User: The target is prephenate dehydratase from Gemmatimonas aurantiaca, possibly just one domain of it.

Target sequence: MTNPVVTQSMHPAWPRVAFQGEAGAFSEMAIRQHWPDGADAIACHTFIEAVQRVCEQAVDFAVIPVENAIAGLVRPAHDAMHEAGDRLQSCGEVRVPIHLCLMAPHGASLAGLREVRSHAVALAQCRLFFARHEWLISMPHADTAGAARDVAEWGDRTRGAVASESAAARYGLEIIAHHIQDIPHNWTRFVVLQRRS

Starting nanobody: QVQLQESGGGLVQPGGSLRLSCAASGDVFKILVTGWYRQSPGKQRELVATIVNGKPKLHVYSVKGRFTISRENAKNAWYLQMNSLKPEDTGVYYCHAMLGAFFESWGQGTQVTVSS

Here is the predicted structure of the unmutated complex.
């Protein structure tokens, strides 16, 4: 018997939407943008898993990143879609701007921060910011949303994270600096996939 | 896309040193993160060292004080200097580059064997 939370909608009218959990903050932003009235976001470990759940009709849709403005095509996503072949069809597309913000527990200040955590790629995308703020020690973390979650749990005003604005809202962190990424016109394009009839 | 080529592996006695080199070609201007992984026999590949924003970090406690990662931007190359080598450092070493969260390039691997 499957876990009702995994296979059932919290709201019967809401689509059930699979996504790969490691990119959850931006994938969840894509889901909210495409279904502003609500959707049950269902995290998967891999793109293959997310696609397979659509093929098996365990969920209604998958939202999969396919292209980034800087890095190009997301090859693992394309491989997963190719493996599913004719069983899938694209039914929509969402572009999510990649805006990275420095965030910390309430009462923290930029001058008081010492350690900043994020995914290594996100830290690399903020190179100029860290060059201008040399006292900040950037620390690679498993992912951006996880860094924000951990910083919020620690509650240490000397520790911050780099993540999306939605992560700050989600975990109750104060944004210390907005849009600190080096390249202002960065986006990720997501496709919305459904089972082909 | 980025192609990576390792060199500098080989057989060395305990206490010896090796310097691994990684040369990158292709879209090298897109590289955001550089590093080294290793895979010991029968184990999963593990992250050894990275450079992010010019700042090196070692990710394996047992290599601290013995290994150093560095990058030479003019040559699109990075290095792993391995000193005071121990038998447990034996494995295949892979250079690694990231251009984005799901955009990785791997070298073919170079064998490092530490034995008497």
């Amino acid at each position: 018997m499957t876990n009702p939370v995994v296979t059932q909608s919290m709201h019967p009218a809401w689509p059930r939407v699979a996504f790969q959990g490691e990119a959850g903050a931006f994938s969840e932003m894509a889901i909210r943008q495409h279904w502003p009235d609500g959707a049950d976001a269902i995290a998967c470990h891999t793109f293959i898993e997310a696609v397979q759940r659509v093929c098996e009709q365990a969920v209604d849709f998958a939202v999969i990143p396919v292209e980034n403005a800087i890095a190009g095509l997301v090859r693992p996503a394309h491989d997963a879609m190719h493996e599913a072949g004719d069983r899938l069809q694209s039914c929509g597309e969402v572009r999510v701007p990649i805006h990275l913000c420095l965030m910390a527990p309430h009462g923290a200040s930029l001058a008081g921060l010492r350690e900043v955590r994020s995914h290594a790629v996100a830290l690399a995308q903020c190179r100029l910011f860290f060059a201008r703020h040399e006292w900040l020690i950037s620390m690679p973390h498993a992912d951006t949303a996880g860094a924000a979650r951990d910083v919020a749990e620690w509650g240490d005003r000397t520790r911050g994270a780099v993540a999306s604005e939605s992560a700050a809202a989600r975990y109750g962190l104060e944004i210390i600096a907005h849009h600190i990424q080096d390249i202002p016109h960065n986006w990720t394009r997501f496709v919305v996939l459904q089972r082909r009839s | 896309q980025v192609q990576l080529q390792e060199s500098g592996g080989g057989l060395v006695q305990p206490g010896g040193s090796l310097r691994l080199s990684c040369a990158a070609s292709g879209d090298v201007f897109k590289i955001l993160v550089t590093g080294w992984y290793r895979q010991s026999p029968g184990k999963q590949r593990e992250l050894v060292a990275t450079i992010v924003n010019g700042k090196p970090k070692l990710h394996v406690y047992s290599v601290k004080g013995r290994f150093t990662i560095s990058r030479e931007n003019a040559k699109n190359a990075w290095y792993l200097q391995m000193n005071s080598l121990k038998p447990e450092d034996t494995g295949v070493y892979y250079c690694h580059a990231m251009l984005g969260a799901f955009f990785e390039s791997w070298g073919q691997g170079t064998q490092v064997t530490v034995s008497s």

How does this design sit on the target?

Reply: All structures and outcomes here are computed predictions, with no experiment behind them. Numbering runs sequentially along each chain, without an antibody scheme.

The binder's L32 and V33 in CDR1, and V52 and N53 in CDR2, gather around a target helix spanning A120 to R127. Binder K57 lies against target P140. In CDR3, M98 meets target H119 and V121, F102 reaches target A23, F47 and V74, and F103 covers the target loop from A71 to V74. Each variant is compared with the reference, the best design up to that point, initially this one.

User: Binder V52 rests on A120, L123 and A124 of the target helix. What does V52T do?

Reply: The predicted effect is strongly negative, and the variant has no reliable placement on the target. Threonine keeps valine's shape but trades a methyl for a hydroxyl, which probably finds no partner among these nonpolar side chains.

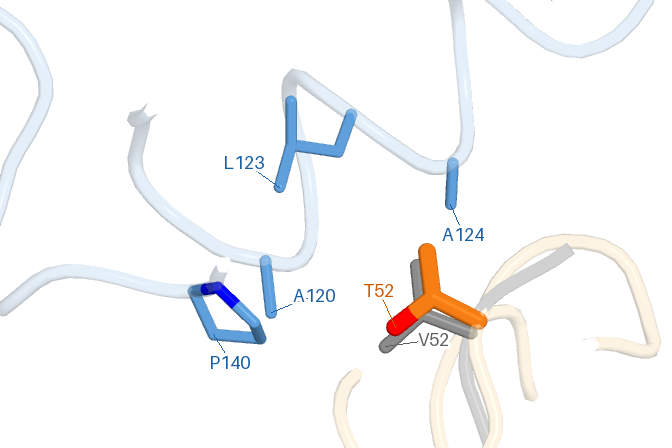
V52T beside target A120, L123, A124 and P140, with the old side chain gray, the new one orange and target residues blue, as in all close-ups. Each close-up shows one of several predicted models, with close polar atoms joined by dashes; a bond that most other predictions lack is treated as absent in the text.

User: Binder L32 leans on target A124 and Q125. How does L32D fare?

Reply: It ranks far worse, and its position on the target becomes uncertain. Aspartate is shorter and charged, so it plausibly loses leucine's nonpolar contact while being costly to shield from water.

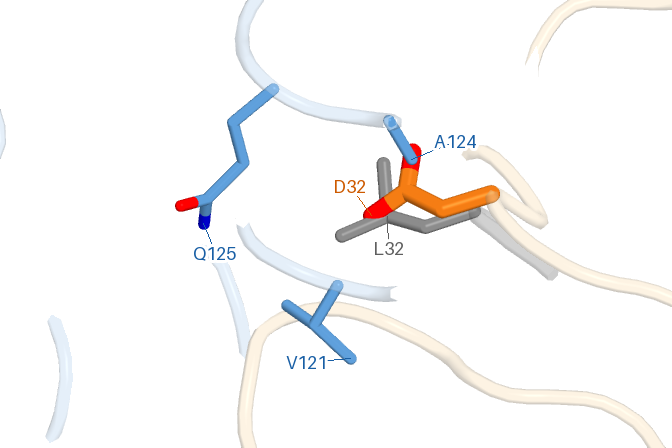
L32D laid onto the earlier design's pose, with target V121, A124 and Q125.

User: And N53H? Binder N53 hydrogen-bonds to the backbone of target L123 and lies against R127.

Reply: This is a much poorer predicted binder, with no dependable bound arrangement. Histidine can form hydrogen bonds too, but a backbone partner demands precise geometry, which the bulkier ring may not supply.

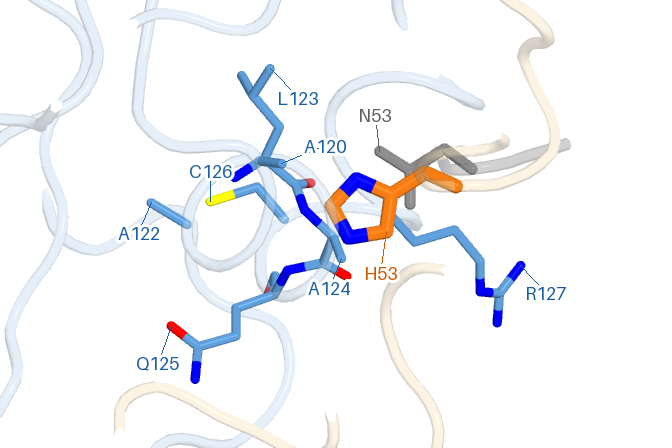
N53H laid onto the earlier design's pose, with target A120 and A122 to R127.

User: In CDR3, F103 covers target A71, G72, L73 and V74. What happens with F103I?

Reply: The variant comes out ahead in the prediction and becomes the reference. I103 keeps target A71, L73 and V74 and lets go of G72. A compact, branched side chain may fit this nonpolar loop more comfortably than a broad ring, even though it covers less.

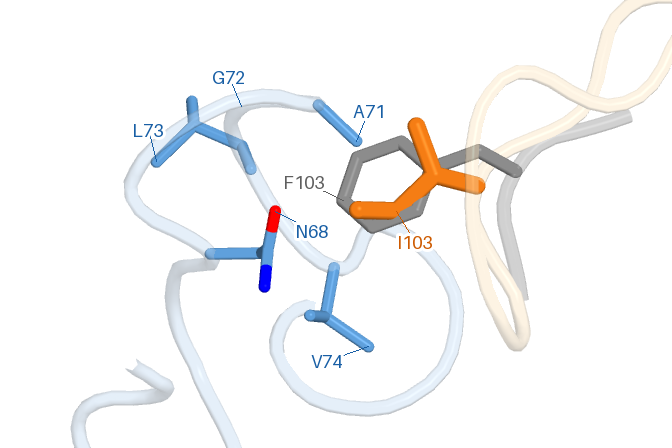
F103I with target N68, A71, G72, L73 and V74.

User: What about L32Y, replacing the leucine against target A124 and Q125?

Reply: The modelled interaction gets much weaker, and no trustworthy pose emerges. Tyrosine offers plenty of nonpolar surface, but its long, rigid side chain may not fit so close to the helix.

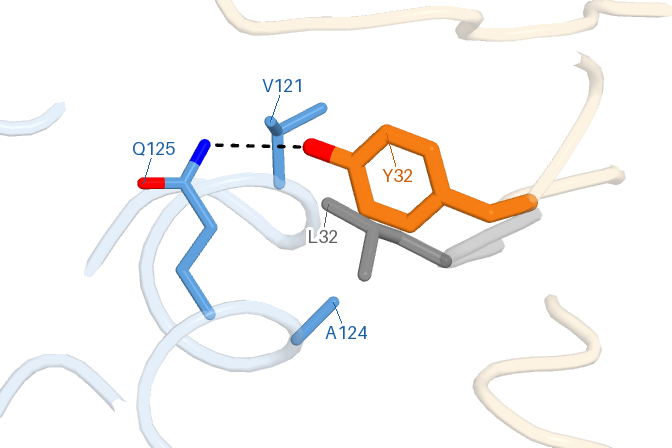
L32Y with target V121, A124 and Q125.

User: Take L99F and I103F together. Binder L99 only grazes target A71, while I103 contacts A71, L73 and V74.

Reply: The pair ranks worse, so I103 stays. F99 still only grazes A71, and the restored F103 adds target N68 and G72, so broader contact brings no predicted gain. This agrees with the earlier preference for isoleucine, though the share due to L99F is unknown.

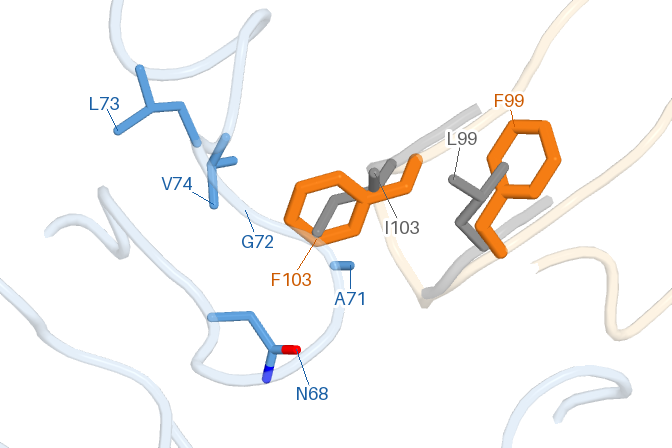
I103F and L99F with target N68, A71, G72, L73 and V74.

User: How about N53Y with M98V? Binder N53 bonds to the target's L123 backbone, and M98 touches target H119 and V121.

Reply: Together they fall far behind in the prediction, leaving the binding mode unresolved. Tyrosine probably cannot reproduce asparagine's hydrogen bond, and valine lacks methionine's reach. Either edit, or both, could be responsible.

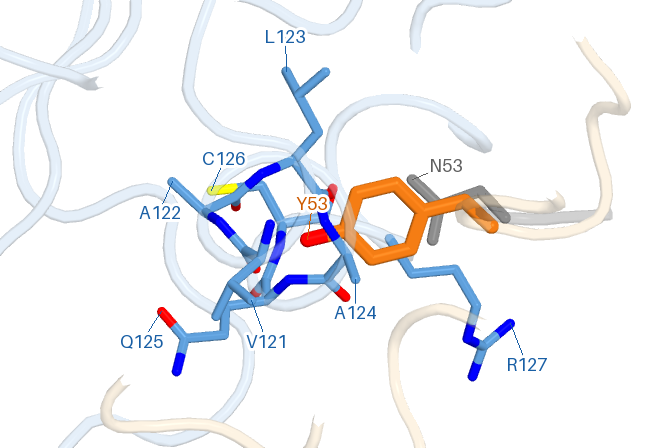
N53Y laid onto the earlier design's pose, with target V121 to R127.

User: Binder V33 nestles against target A120 and V121. What comes of V33F?

Reply: A large negative effect is predicted, without a convincing placement. Valine already reaches the helix, so a ring here would probably push the two surfaces apart.

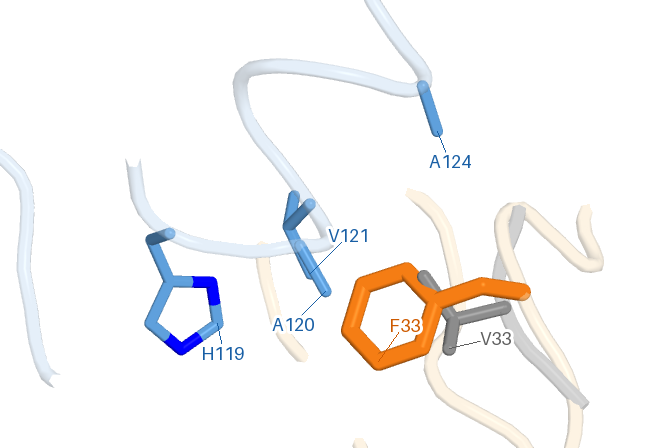
V33F laid onto the earlier design's pose, with target H119, A120, V121 and A124.

User: And L32M, again at the leucine that meets target A124 and Q125?

Reply: It ranks far worse. M32 still touches both target residues, so the contacts do not explain the drop. Perhaps leucine's branched shape matters, since methionine is similar in size and also nonpolar, but unbranched and more flexible.

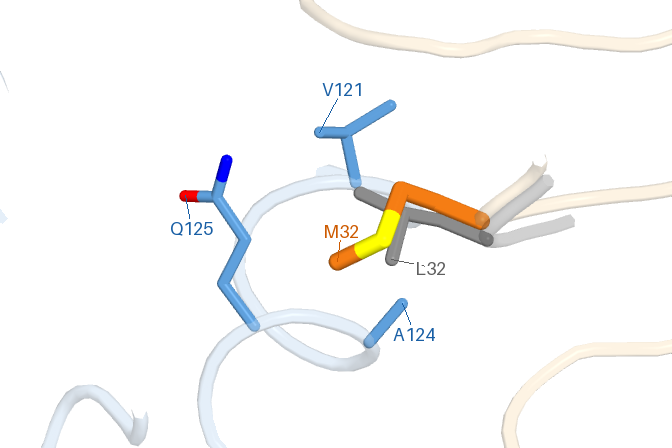
L32M with target V121, A124 and Q125.

User: What of K55R with I103V? Binder K55 in CDR2 has no lasting target contact, and I103 sits on target A71, L73 and V74.

Reply: The prediction is essentially unchanged, and the reference keeps K55 and I103. R55 gains a hydrogen bond to the backbone of target L136, while the shorter V103 holds A71 and V74 but loses L73. The gain and loss may cancel, or both may matter little.

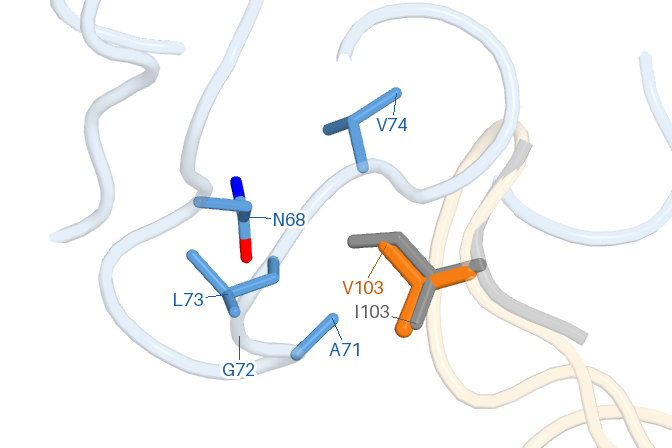
I103V with target N68, A71, G72, L73 and V74.

User: Consider V33E with G100S. Binder V33 contacts target A120 and V121, and G100 just brushes target A71 and V121.

Reply: The result is a far poorer predicted binder that cannot be placed with confidence. Glutamate brings a charge to a nonpolar patch, while serine may crowd the interface or restrict the bend of CDR3. Their effects cannot be separated here.

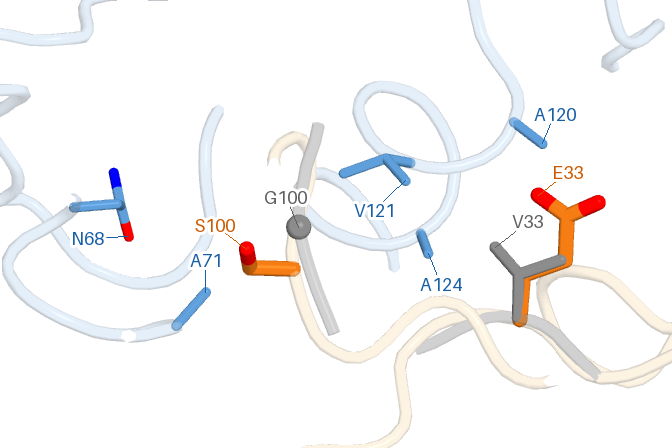
G100S and V33E laid onto the earlier design's pose, with target N68, A71, A120, V121 and A124.

User: What does L32Q do in place of the leucine on target A124 and Q125?

Reply: The modelled interaction weakens sharply, and the pose is doubtful. Glutamine could in principle hydrogen-bond with Q125, but no benefit appears. With aspartate, tyrosine and methionine also far behind, the site seems to need both leucine's shape and its nonpolar character.

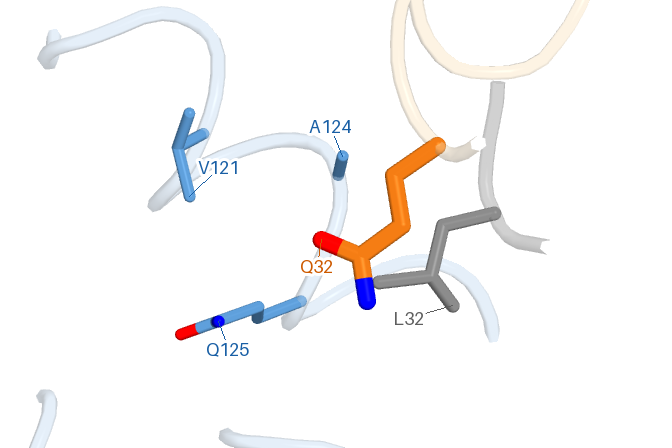
L32Q with target V121, A124 and Q125.

User: In the current reference, binder F102 lies against target Q20 and F47. How does F102T do?

Reply: It comes out far behind in the prediction, with no settled position on the target. Small, polar threonine is unlikely to replace the broad contact of an aromatic ring with F47.

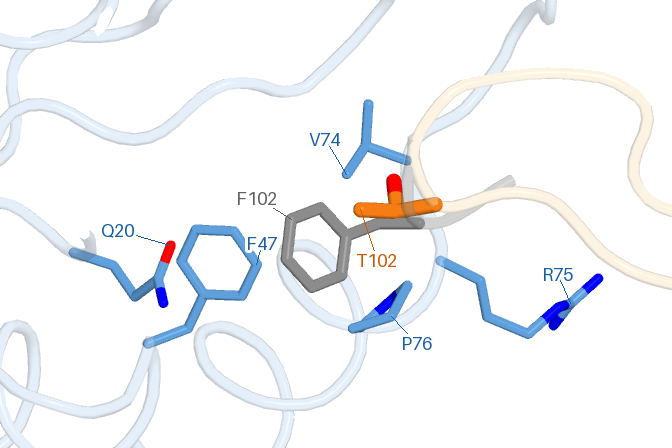
F102T with target Q20, F47, V74, R75 and P76.

User: Binder A101 in CDR3 makes only glancing contact with target V121. What about A101F?

Reply: This variant is a better predicted binder and takes over as the reference, retaining I103. F101 settles against target H119, V121, A122 and T144. The ring appears to fill space that alanine leaves empty, whereas the rings tried at binder positions 32 and 33 replace side chains already in close contact.

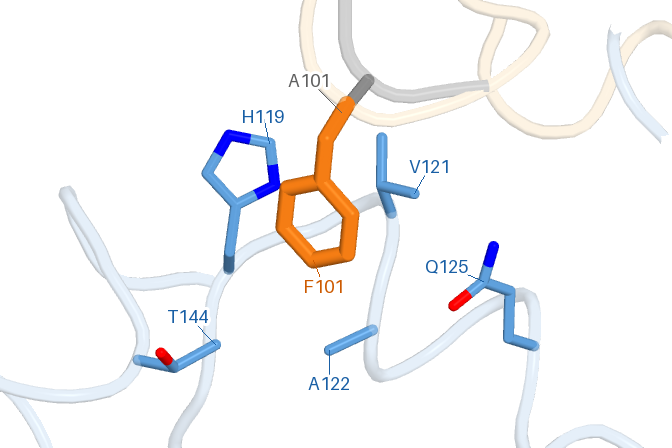
A101F with target H119, V121, A122, Q125 and T144.

User: And K57T with L58N, in CDR2? Binder K57 rests on target P140, and L58 has no consistent target contact.

Reply: The predicted effect is positive, and both edits join the reference. T57 only skims P140, and N58 stays clear of the target. The gains lie elsewhere: binder H59 now meets target P140, F101 adds target F26, and F102 gains target P65 while losing Q20. The pair may let the binder settle slightly differently, but neither edit can be credited alone.

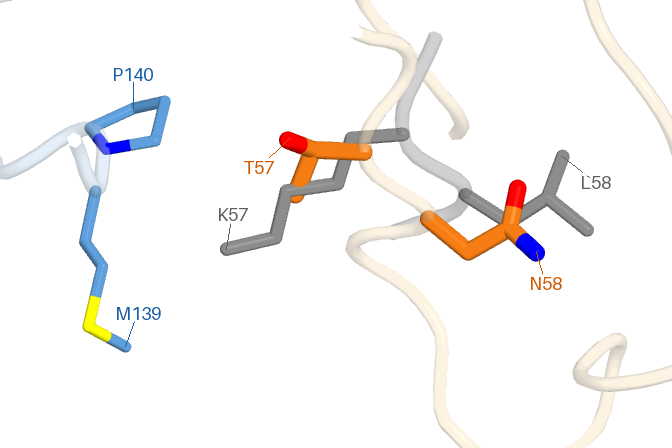
K57T and L58N with target M139 and P140.

User: Which design is best overall?

Reply: The one combining K57T, L58N, A101F and F103I. It ranks far better than the start, and its interface is predicted with confidence.

Final sequence: QVQLQESGGGLVQPGGSLRLSCAASGDVFKILVTGWYRQSPGKQRELVATIVNGKPTNHVYSVKGRFTISRENAKNAWYLQMNSLKPEDTGVYYCHAMLGFFIESWGQGTQVTVSS

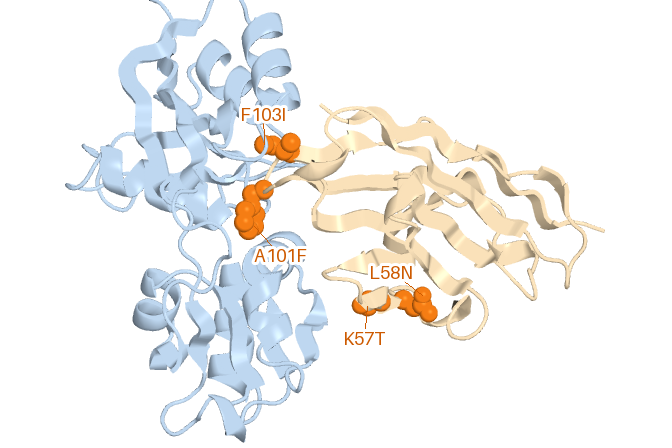
The whole final complex, with the target pale blue, the binder pale orange and side chains that differ from the start as orange spheres.

User: So what does this target want from a binder?

Reply: The predictions favor a close, mostly nonpolar fit to the target helix from A120 to R127. That means leucine at binder position 32, small valines at 33 and 52, and asparagine at 53 to bond with the target's L123 backbone. Binder M98 adds contact with target H119 and V121, though it is never edited alone.

In CDR3, they favor phenylalanine at 101 to fill the space among target F26, H119, V121, A122 and T144, and at 102 against target F47, P65 and V74. Position 103 does better with isoleucine than a ring on the target's A71 to V74 loop. Near target P140, T57 and N58 are favored as a pair, with binder H59 supplying the contact.

The predictions argue against rings at binder positions 32, 33 and 53, polar or charged replacements for the nonpolar residues on the helix, and a small polar residue at 102. Even mild edits such as V52T and L32M are costly there, and added bulk appears to help only where the target leaves room for it.